# Shaping an antibody against a Mycoplasmopsis HARE-type domain

An arginine on one of the target's helices stood at the heart of this binding site, with a heavy-chain tryptophan lying against it and a light-chain loop offering it hydrogen bonds. The target was an HTH HARE-type domain-containing protein from Mycoplasmopsis, possibly just one domain of it, and the binder was an antibody Fv. Every structure and binding effect described here was computed, and none was measured.

Target sequence: MKESGGCMKTMLSIALEYISEKSKDGKNIKFNDIFKEIKANLNDKWVAEAENKNLDFKDLETNKKGELYRLLTVDSRFVHKGNNEWTIRNGFEINK

Starting antibody: VH: QVQLVQSGAEVKKPGSSVKVSCKASGYTSTYPDINWVRQAPGQGLEWMGWILPIFGTTYYNPKFKGRVTITADKSTSTAYMELSSLRSEDTAVYYCARRDHIDDGDYWGQGTTVTVSS VL: DIVMTQSPDSLAVSLGERATINCRSSQSHLFSDGLFDLEWYQQKPGQPPKLLIYKLSNRASGVPDRFSGSGSGTDFTLTISSLQAEDVAVYYCFHTTTKTSTFGGGTKVEIK

The predicted pose of the binder on its target:
């Protein structure tokens, strides 16, 4: 299902929105919950990618977990709070 | 405090393989990730690859064309880097390195000298 | 693949003077969302590298405030505001994406 306006969600945009929403009450968000939300949004795209590239889906999914982890560590808006739990750095706004 | 201790120096012939180990101690994180970096004599730093052991995920510098294999053994807190089909230009010091993403700390092994000569 | 080009290759600076090291990426920032980590490392002879600056401008723990990082787009700068004798080293920029990482070629800093 397309989003309003025809824009596709990205791993980054999903992570930002999800973590920002779920951390509003001061909770830190588990990596596995972030990944589950990303998968819920992108799974059909990943299935098509695996078929197009003749890849085992389990291997592709493992690579997507690694990609998410690196994304969370390289983007300055995410903060690791220990035990692979994450939040948004104070003072950032998730606009647009 | 996290410490990274690497295996000792190696002398290898062209065409052989080398496997360098990197043992972590003083655990401060549940999801350690390890980078491998090398430096040829008188040259700059070169990133070789990365592993996140909890998922078994690896990424490699494509310049090595599949000659590099990075693995980890969680039970011993040890990462390994194997470089196959060795050439004289693979003579270098090989480092393992870890960033702590909680406090953004920086940890490097002592380096392992690998010499490839006939 | 992203190439990181440092300039100059070497730099001689008088004690107490400013040293400026440049790093340029082969690709512009395609995202305004901060999708990369730009770091600076110091390496002295016979030692592993040491992190100075992470995420463009943050000083690592224990790094003197004479070290600062800045930049935007494809151009990044490490500045040593007042060079000290212990700052003689090779400096590397380091760029990390979600899949790969790349060092610059290094800049050797010496006392003039």
């Amino acid at each position: 299902m397309k989003e309003s306006g025809g824009c596709m969600k990205t791993m980054l945009s999903i992570a930002l929105e999800y973590i920002s929403e779920k951390s509003k009450d001061g909770k830190n968000i588990k990596f596995n919950d972030i990944f589950k939300e990303i998968k819920a949004n992108l799974n059909d795209k990943w299935v098509a990618e695996a078929e197009n590239k003749n890849l085992d889906f389990k291997d592709l999914e493992t690579n997507k977990k690694g990609e998410l982890y690196r994304l969370l560590t390289v983007d300055s808006r995410f903060v690791h709070k220990g035990n692979n739990e994450w939040t948004i750095r104070n003072g950032f706004e998730i606009n647009k | 405090q996290v410490q990274l201790v690497q295996s000792g120096a190696e002398v290898k012939k062209p065409g052989s393989s080398v496997k360098v180990s990197c043992k972590a101690s003083g655990y401060t994180s549940t999801y350690p990730d390890i980078n491998w970096v090398r430096q040829a004599p008188g040259q700059g730093l070169e990133w070789m690859g990365w592993i996140l052991p909890i998922f078994g995920t690896t990424y490699y510098n494509p310049k090595f064309k599949g000659r590099v294999t990075i693995t980890a053994d969680k039970s011993t807190s040890t990462a390994y880097m194997e470089l196959s089909s060795l050439r004289s230009e693979d003579t270098a010091v090989y480092y393992c390195a870890r960033r702590d993403h909680i406090d953004d700390g920086d940890y490097w092994g002592q380096g392992t000298t690998v010499t490839v000569s006939s | 693949d992203i190439v990181m080009t440092q300039s100059p290759d070497s730099l001689a600076v008088s004690l107490g003077e400013r040293a400026t090291i440049n790093c340029r990426s082969s690709q512009s920032h395609l995202f305004s969302d901060g999708l990369f980590d730009l770091e600076w490392y110091q390496q002295k002879p016979g030692q592993p590298p040491k992190l100075l600056i992470y995420k463009l401008s943050n000083r690592a723990s224990g790094v003197p405030d004479r070290f600062s990082g800045s930049g935007s787009g494809t151009d990044f700068t490490l500045t040593i505001s007042s060079l000290q004798a212990e700052d003689v080293a090779v400096y590397y920029c380091f760029h990390t994406t979600t899949k790969t990482s790349t060092f610059g070629g290094g800049t050797k800093v010496e006392i003039k």

Residues are numbered sequentially along each chain, which makes that arginine Arg70. A script chose the substitutions, and each design was built on and compared with the baseline, the best design up to that point.

## Heavy-chain Asp33→Tyr

Heavy-chain Asp33, in CDR-H1, only grazed target Tyr69. Tyrosine in its place was predicted to be harmless but no better, so the baseline stood. The new ring lay against target Tyr69 and Arg70 and hydrogen-bonded to Thr73 and the Arg70 backbone. The contacts do not explain why this richer network brought no gain.

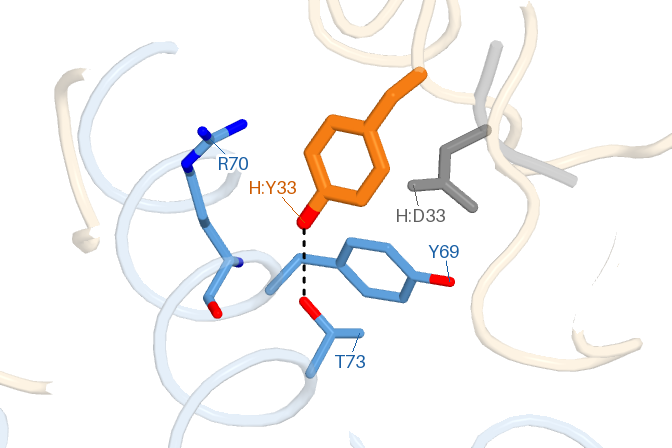
Heavy-chain Asp33→Tyr, with the old side chain in gray, the new one in orange, and target Tyr69, Arg70 and Thr73 in blue. In every panel, a dashed line is a polar contact in that particular model; only those that persist from model to model count as bonds in the text.

## Heavy-chain Thr57→Ala

In CDR-H2, heavy-chain Thr57 rested against target Gly66. Trimming it to alanine was predicted to boost binding, and this design became the baseline. Alanine touched target Thr62, while heavy-chain Tyr31 and Tyr59 settled against target Tyr69 and Asn63, respectively. A smaller side chain probably let the loop fit the helix more closely.

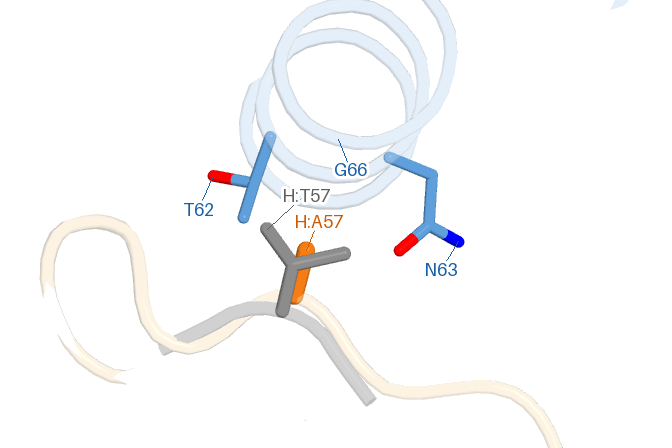
Heavy-chain Thr57→Ala beside target Thr62, Asn63 and Gly66.

## Heavy-chain Ala57→Asp

The new heavy-chain Ala57, touching target Thr62, was changed to aspartate. The calculation strongly disfavored this, and alanine stayed. The antibody could not be placed reliably on the target, leaving no contacts to interpret. A larger, charged group may be hard to bury so near the helix.

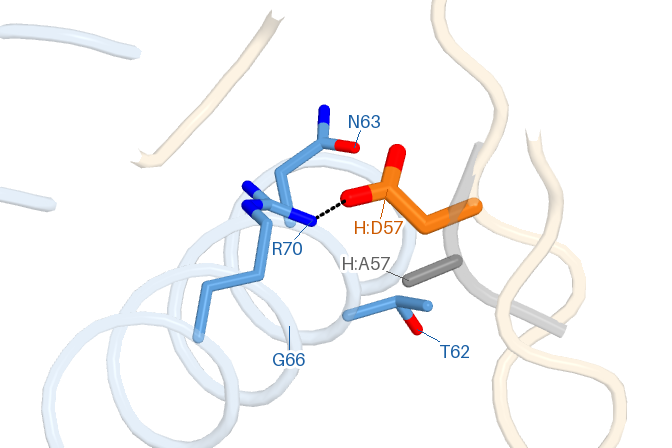
Heavy-chain Ala57→Asp with target Thr62, Asn63, Gly66 and Arg70.

## Light-chain Leu35→Lys

Light-chain Leu35, in CDR-L1, contacted target Leu12 and Asp75. Lysine was predicted to be tolerated, leaving the baseline unchanged. It merely brushed target Val74 and formed no salt bridge with Asp75. Since leucine's contacts vanished at no evident cost, they probably contributed little.

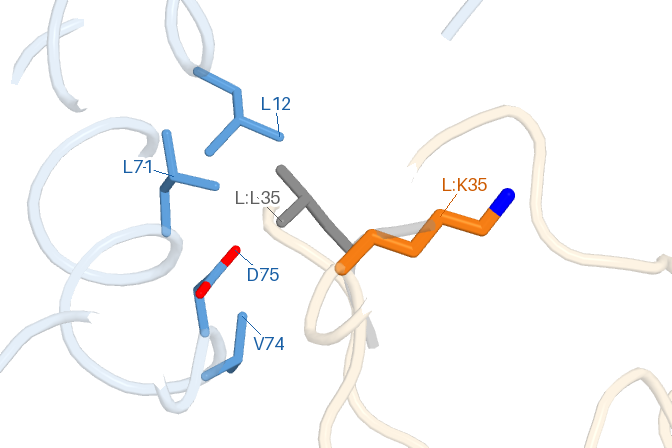
Light-chain Leu35→Lys near target Leu12, Leu71, Val74 and Asp75.

## Light-chain Lys99→Arg

In CDR-L3, light-chain Lys99 formed a salt bridge with target Glu67. Arginine was expected neither to help nor to hurt, and lysine remained. The salt bridge survived, although arginine also sat near the positive charge of target Lys64. Either basic side chain seemed able to do the job.

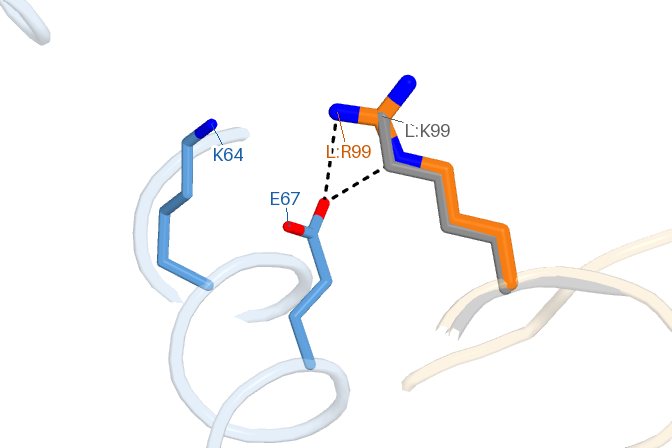
Light-chain Lys99→Arg with target Lys64 and Glu67.

## Heavy-chain Tyr31→Asn + Gly56→Thr

This design combined heavy-chain Tyr31→Asn + Gly56→Thr. Tyr31, in CDR-H1, touched target Tyr69, Asn83 and Asn84 and made a backbone hydrogen bond to Tyr69, while Gly56, in CDR-H2, hardly reached target Thr62. The pair was predicted to diminish binding and was dropped.

Asn31 kept only faint contact with target Tyr69, and Thr56 engaged no more than glycine had. Losing the aromatic ring is a plausible cause, but replacing a flexible glycine could also have strained its loop, and neither substitution was tried alone.

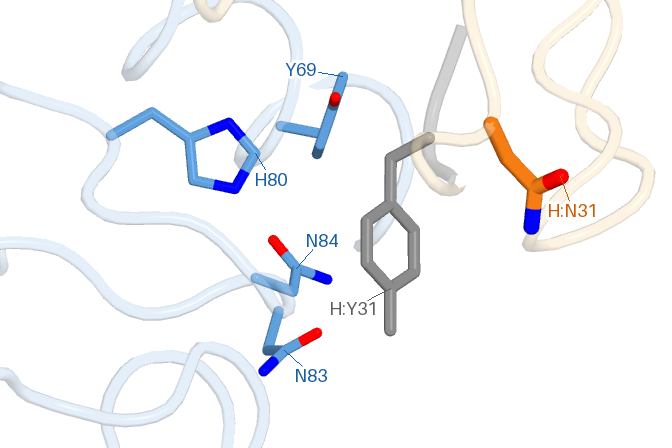
Heavy-chain Tyr31→Asn with target Tyr69, His80, Asn83 and Asn84.

## Heavy-chain Ala57→Arg

Arginine was the next replacement for heavy-chain Ala57, beside target Thr62. It was predicted to be very damaging and was not kept. Arginine hydrogen-bonded to target Asn63 and lay along Gly66 and Glu67, but the antibody shifted. Despite some new contacts elsewhere, heavy-chain Tyr31 left target Asn83 and Asn84, and heavy-chain Tyr59 lost its bond to the Asn63 backbone. Making room for a long side chain apparently cost more than it returned.

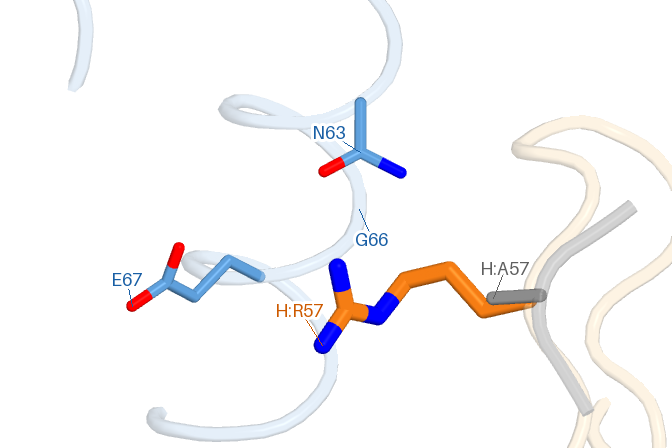
Heavy-chain Ala57→Arg with target Asn63, Gly66 and Glu67, the previous antibody superimposed on the new pose.

## Light-chain Asp37→Phe

Light-chain Asp37, in CDR-L1, leaned on target Val74. The calculation neither favored nor disfavored phenylalanine, so aspartate stayed. The ring reached target Val74 and Asp75, and heavy-chain Ile102 met target Gly82, but light-chain Thr97 lost its backbone hydrogen bond to Arg70. The gains and the loss may have cancelled.

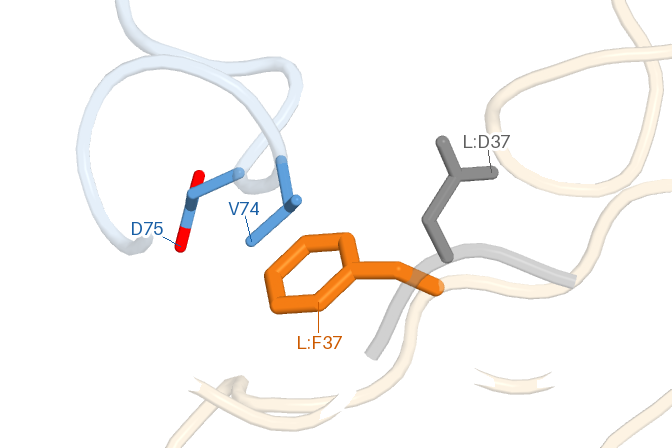
Light-chain Asp37→Phe beside target Val74 and Asp75.

## Heavy-chain Phe55→Asn

Heavy-chain Phe55, in CDR-H2, nestled against target Phe31 and Lys65. Asparagine was expected to hurt badly, and the baseline held. No dependable bound arrangement emerged, so the reason is uncertain. An aromatic ring and lysine's hydrocarbon stem make a greasy surface that a small amide would probably cover poorly.

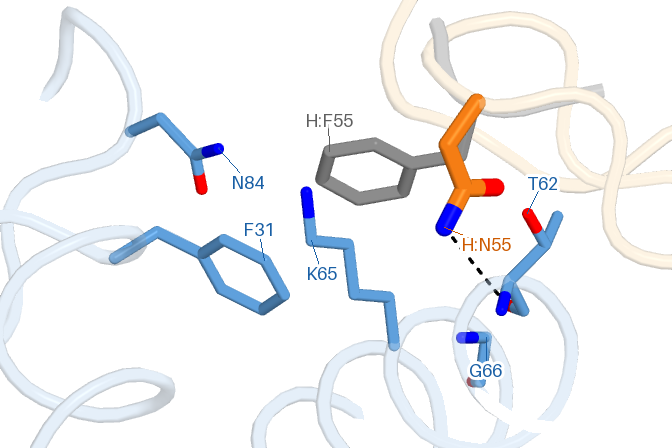
Heavy-chain Phe55→Asn with target Phe31, Thr62, Lys65, Gly66 and Asn84.

## Heavy-chain Asp33→Leu

In the current baseline, heavy-chain Asp33 formed a salt bridge with target Arg70. Leucine was predicted to be tolerated without benefit and was not adopted. It rested against Arg70, while a few contacts elsewhere disappeared, including the salt bridge from light-chain Lys99 to target Glu67. With tyrosine also tolerated earlier, a negative charge here looked dispensable.

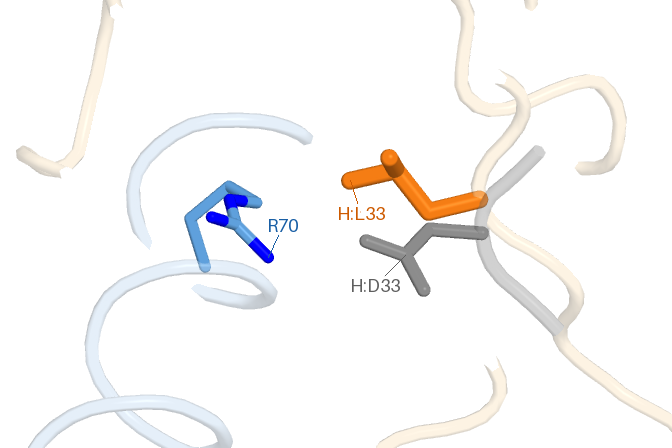
Heavy-chain Asp33→Leu next to target Arg70.

## Heavy-chain Ser29→Phe

Heavy-chain Ser29, in CDR-H1, had no consistent contact with the target. Phenylalanine was predicted to be advantageous and joined the baseline. It made no lasting contact either, so the interface does not explain the gain. An effect on the loop's shape is one possibility.

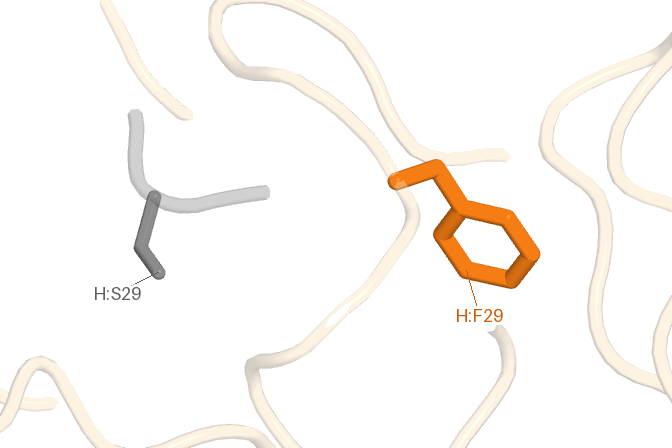
Heavy-chain Ser29→Phe, with the previous antibody superimposed on the new pose and no target residue near enough to draw.

## Heavy-chain Ala57→Tyr

Here tyrosine replaced heavy-chain Ala57, whose methyl group met target Thr62. The substitution was predicted to diminish binding sharply, and alanine was retained. Tyrosine only skimmed target Gly66, and both heavy-chain Tyr59 and light-chain Lys99 lost their packing against target Glu67. Together with threonine, aspartate and arginine, this suggested a position with very little room.

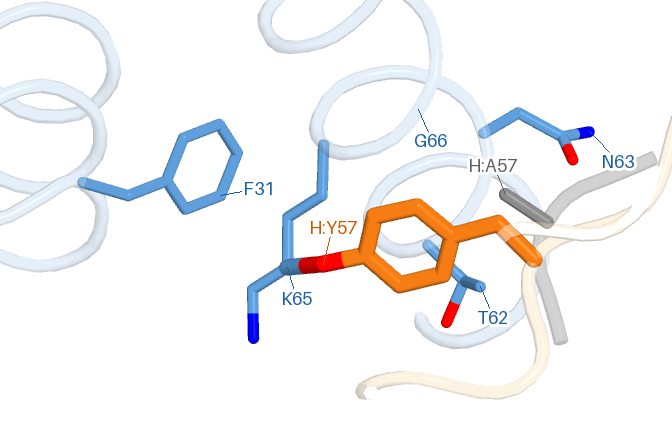
Heavy-chain Ala57→Tyr with target Phe31, Thr62, Asn63, Lys65 and Gly66.

## Light-chain Leu35→Ser

Light-chain Leu35, by now touching target Leu12, was shortened to serine. The calculation favored this design, making it the baseline. Serine sat against target Asp75 and hydrogen-bonded to it. A hydroxyl is a good partner for a carboxylate, and it probably supplied a specific interaction that leucine and lysine had lacked.

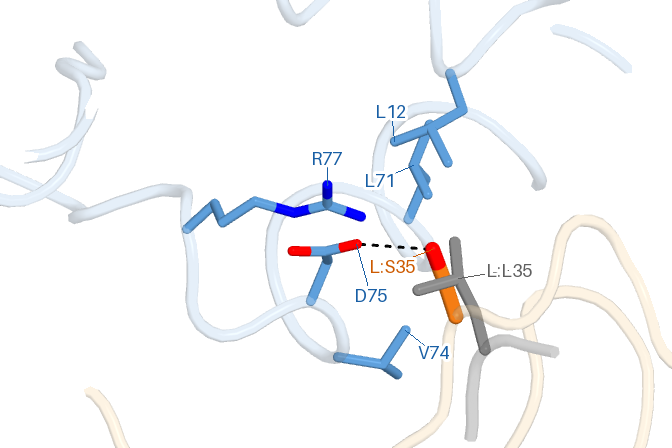
Light-chain Leu35→Ser among target Leu12, Leu71, Val74, Asp75 and Arg77.

## Heavy-chain Phe55→Gln

Heavy-chain Phe55, still against target Phe31 and Lys65, was exchanged for glutamine. This was predicted to be very harmful and was discarded. Glutamine reached Lys65 but not Phe31, and a new backbone hydrogen bond from light-chain Thr98 to target Arg70 did not compensate. Both amide substitutions pointed to the value of hydrophobic, perhaps specifically aromatic, contact here.

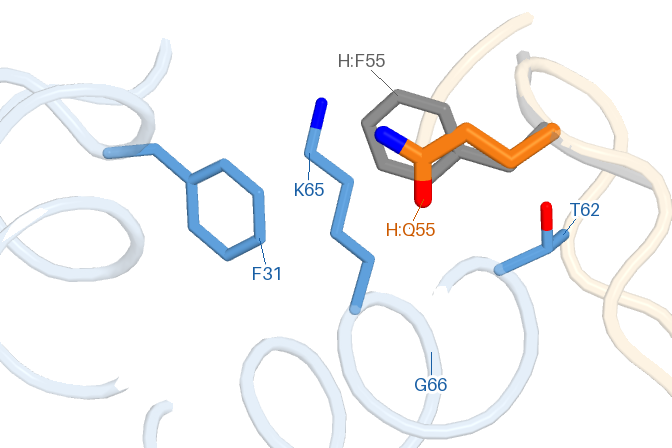
Heavy-chain Phe55→Gln with target Phe31, Thr62, Lys65 and Gly66.

## Light-chain Thr96→Gly

In CDR-L3, light-chain Thr96 pressed against target Val74. Glycine was expected to hurt, so threonine stayed. Only a glancing contact with target Arg70 was left, and light-chain Ser35 lost its hydrogen bond to Asp75. Threonine may both cover the valine and support the neighboring loop.

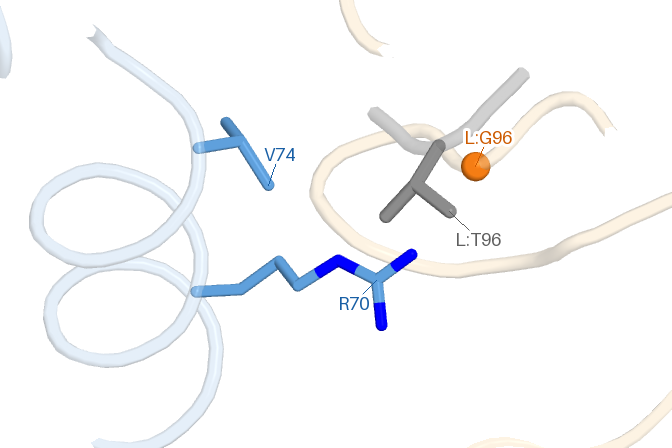
Light-chain Thr96→Gly near target Arg70 and Val74.

## Light-chain Ser35→Asn

Light-chain Ser35, hydrogen-bonded to target Asp75, was changed to asparagine. The calculation disfavored it, and serine remained. Asparagine touched target Leu71 and made no bond to Asp75. Polarity alone seemed insufficient, with serine's short reach probably placing its donor better.

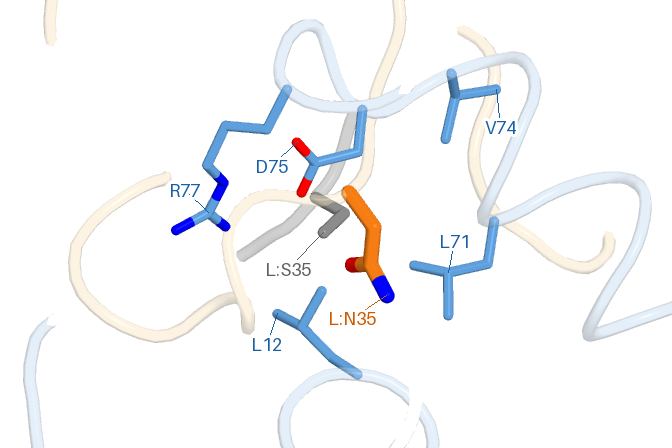
Light-chain Ser35→Asn among target Leu12, Leu71, Val74, Asp75 and Arg77.

## Heavy-chain His101→Arg + light-chain Thr98→Ala

Both CDR3 loops changed with heavy-chain His101→Arg + light-chain Thr98→Ala. His101 had no persistent target contact in the baseline, whereas Thr98 lay against target Arg70 and Leu71. The pair was predicted to be helpful, and both were carried forward.

Arg101 scarcely met target Thr73. Ala98 contacted target Glu67 and Leu71 and made a backbone hydrogen bond to Arg70. Heavy-chain Asp33 and Ile102 gained packing against target Arg70 and Thr73, respectively, and the heavy-chain Thr58 backbone bonded to target Asn63. The interface may have seated more snugly, but neither substitution can be credited separately.

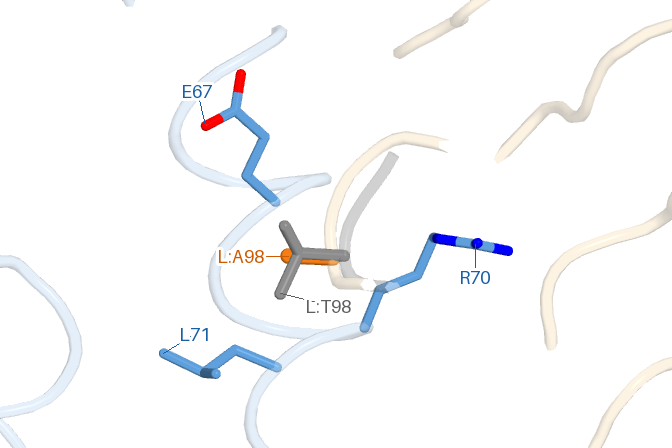
Light-chain Thr98→Ala with target Glu67, Arg70 and Leu71.

## Light-chain Asp37→Thr

Threonine replaced light-chain Asp37, which still touched target Val74. It was predicted to be harmless but offered no gain, so the baseline stood. The valine contact persisted. Heavy-chain Arg99 lost both a hydrogen bond to target Thr73 and its closeness to the like-charged Arg70, while heavy-chain Arg101 approached those same residues. That exchange was perhaps roughly even.

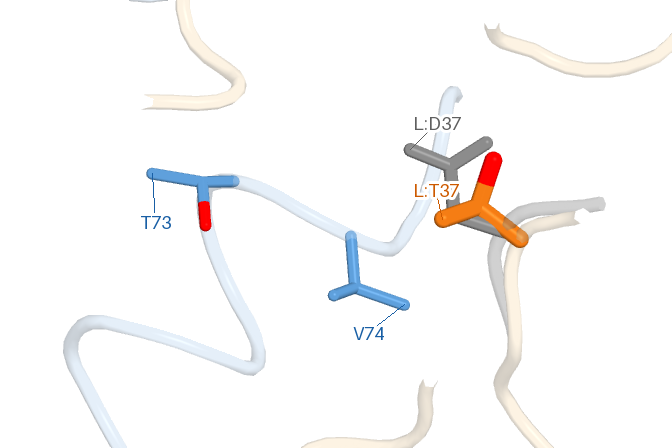
Light-chain Asp37→Thr beside target Thr73 and Val74.

## The resulting antibody

The best design carried heavy-chain Ser29→Phe + Thr57→Ala + His101→Arg and light-chain Leu35→Ser + Thr98→Ala. The calculation strongly favored it over the starting antibody, and its interface was modelled with confidence.

Final antibody: VH: QVQLVQSGAEVKKPGSSVKVSCKASGYTFTYPDINWVRQAPGQGLEWMGWILPIFGATYYNPKFKGRVTITADKSTSTAYMELSSLRSEDTAVYYCARRDRIDDGDYWGQGTTVTVSS VL: DIVMTQSPDSLAVSLGERATINCRSSQSHLFSDGSFDLEWYQQKPGQPPKLLIYKLSNRASGVPDRFSGSGSGTDFTLTISSLQAEDVAVYYCFHTTAKTSTFGGGTKVEIK

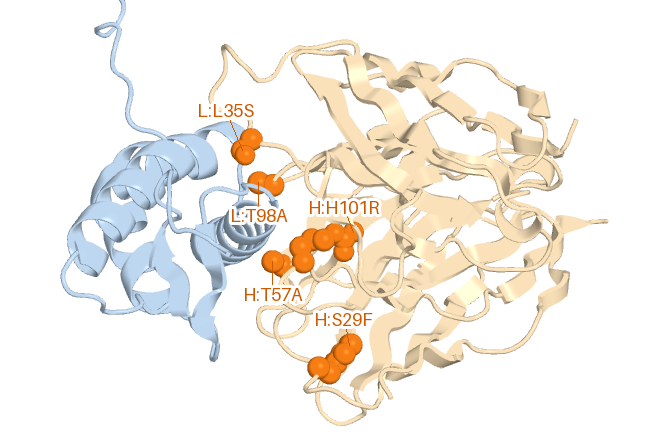
The whole final complex, with the target in pale blue, the antibody in pale orange, and side chains that differ from the start as orange spheres.

## What this target wants from a binder

The predictions favored a binder that surrounded target Arg70, using heavy-chain Trp50 and Asp33 alongside hydrogen bonds from light-chain Ser101 and the backbones of Thr97 and Ala98. Heavy-chain Tyr31, Leu52 and Ile102 covered target Tyr69. Several of these positions were never varied, and Tyr31 changed only in a pair, so their importance rests largely on the modelled structure.

The clearest predicted preferences lay in CDR-H2: phenylalanine at heavy-chain 55, against target Phe31 and Lys65, and a small alanine at heavy-chain 57, by Thr62. On the light chain, the predictions favored serine at 35 to bond with target Asp75 and threonine at 96 to cover Val74. They also favored heavy-chain Phe29, for unclear reasons, and heavy-chain Arg101 paired with light-chain Ala98. Heavy-chain 33 and light-chain 37 accepted varied chemistry, and light-chain 99 took either lysine or arginine.

The predictions argued against amides at heavy-chain 55, bulk or charge at heavy-chain 57, asparagine in place of light-chain Ser35, and glycine at light-chain 96. Added contacts alone did not ensure better predicted binding, and at heavy-chain 57 and light-chain 35 the smallest side chain tried was the one favored.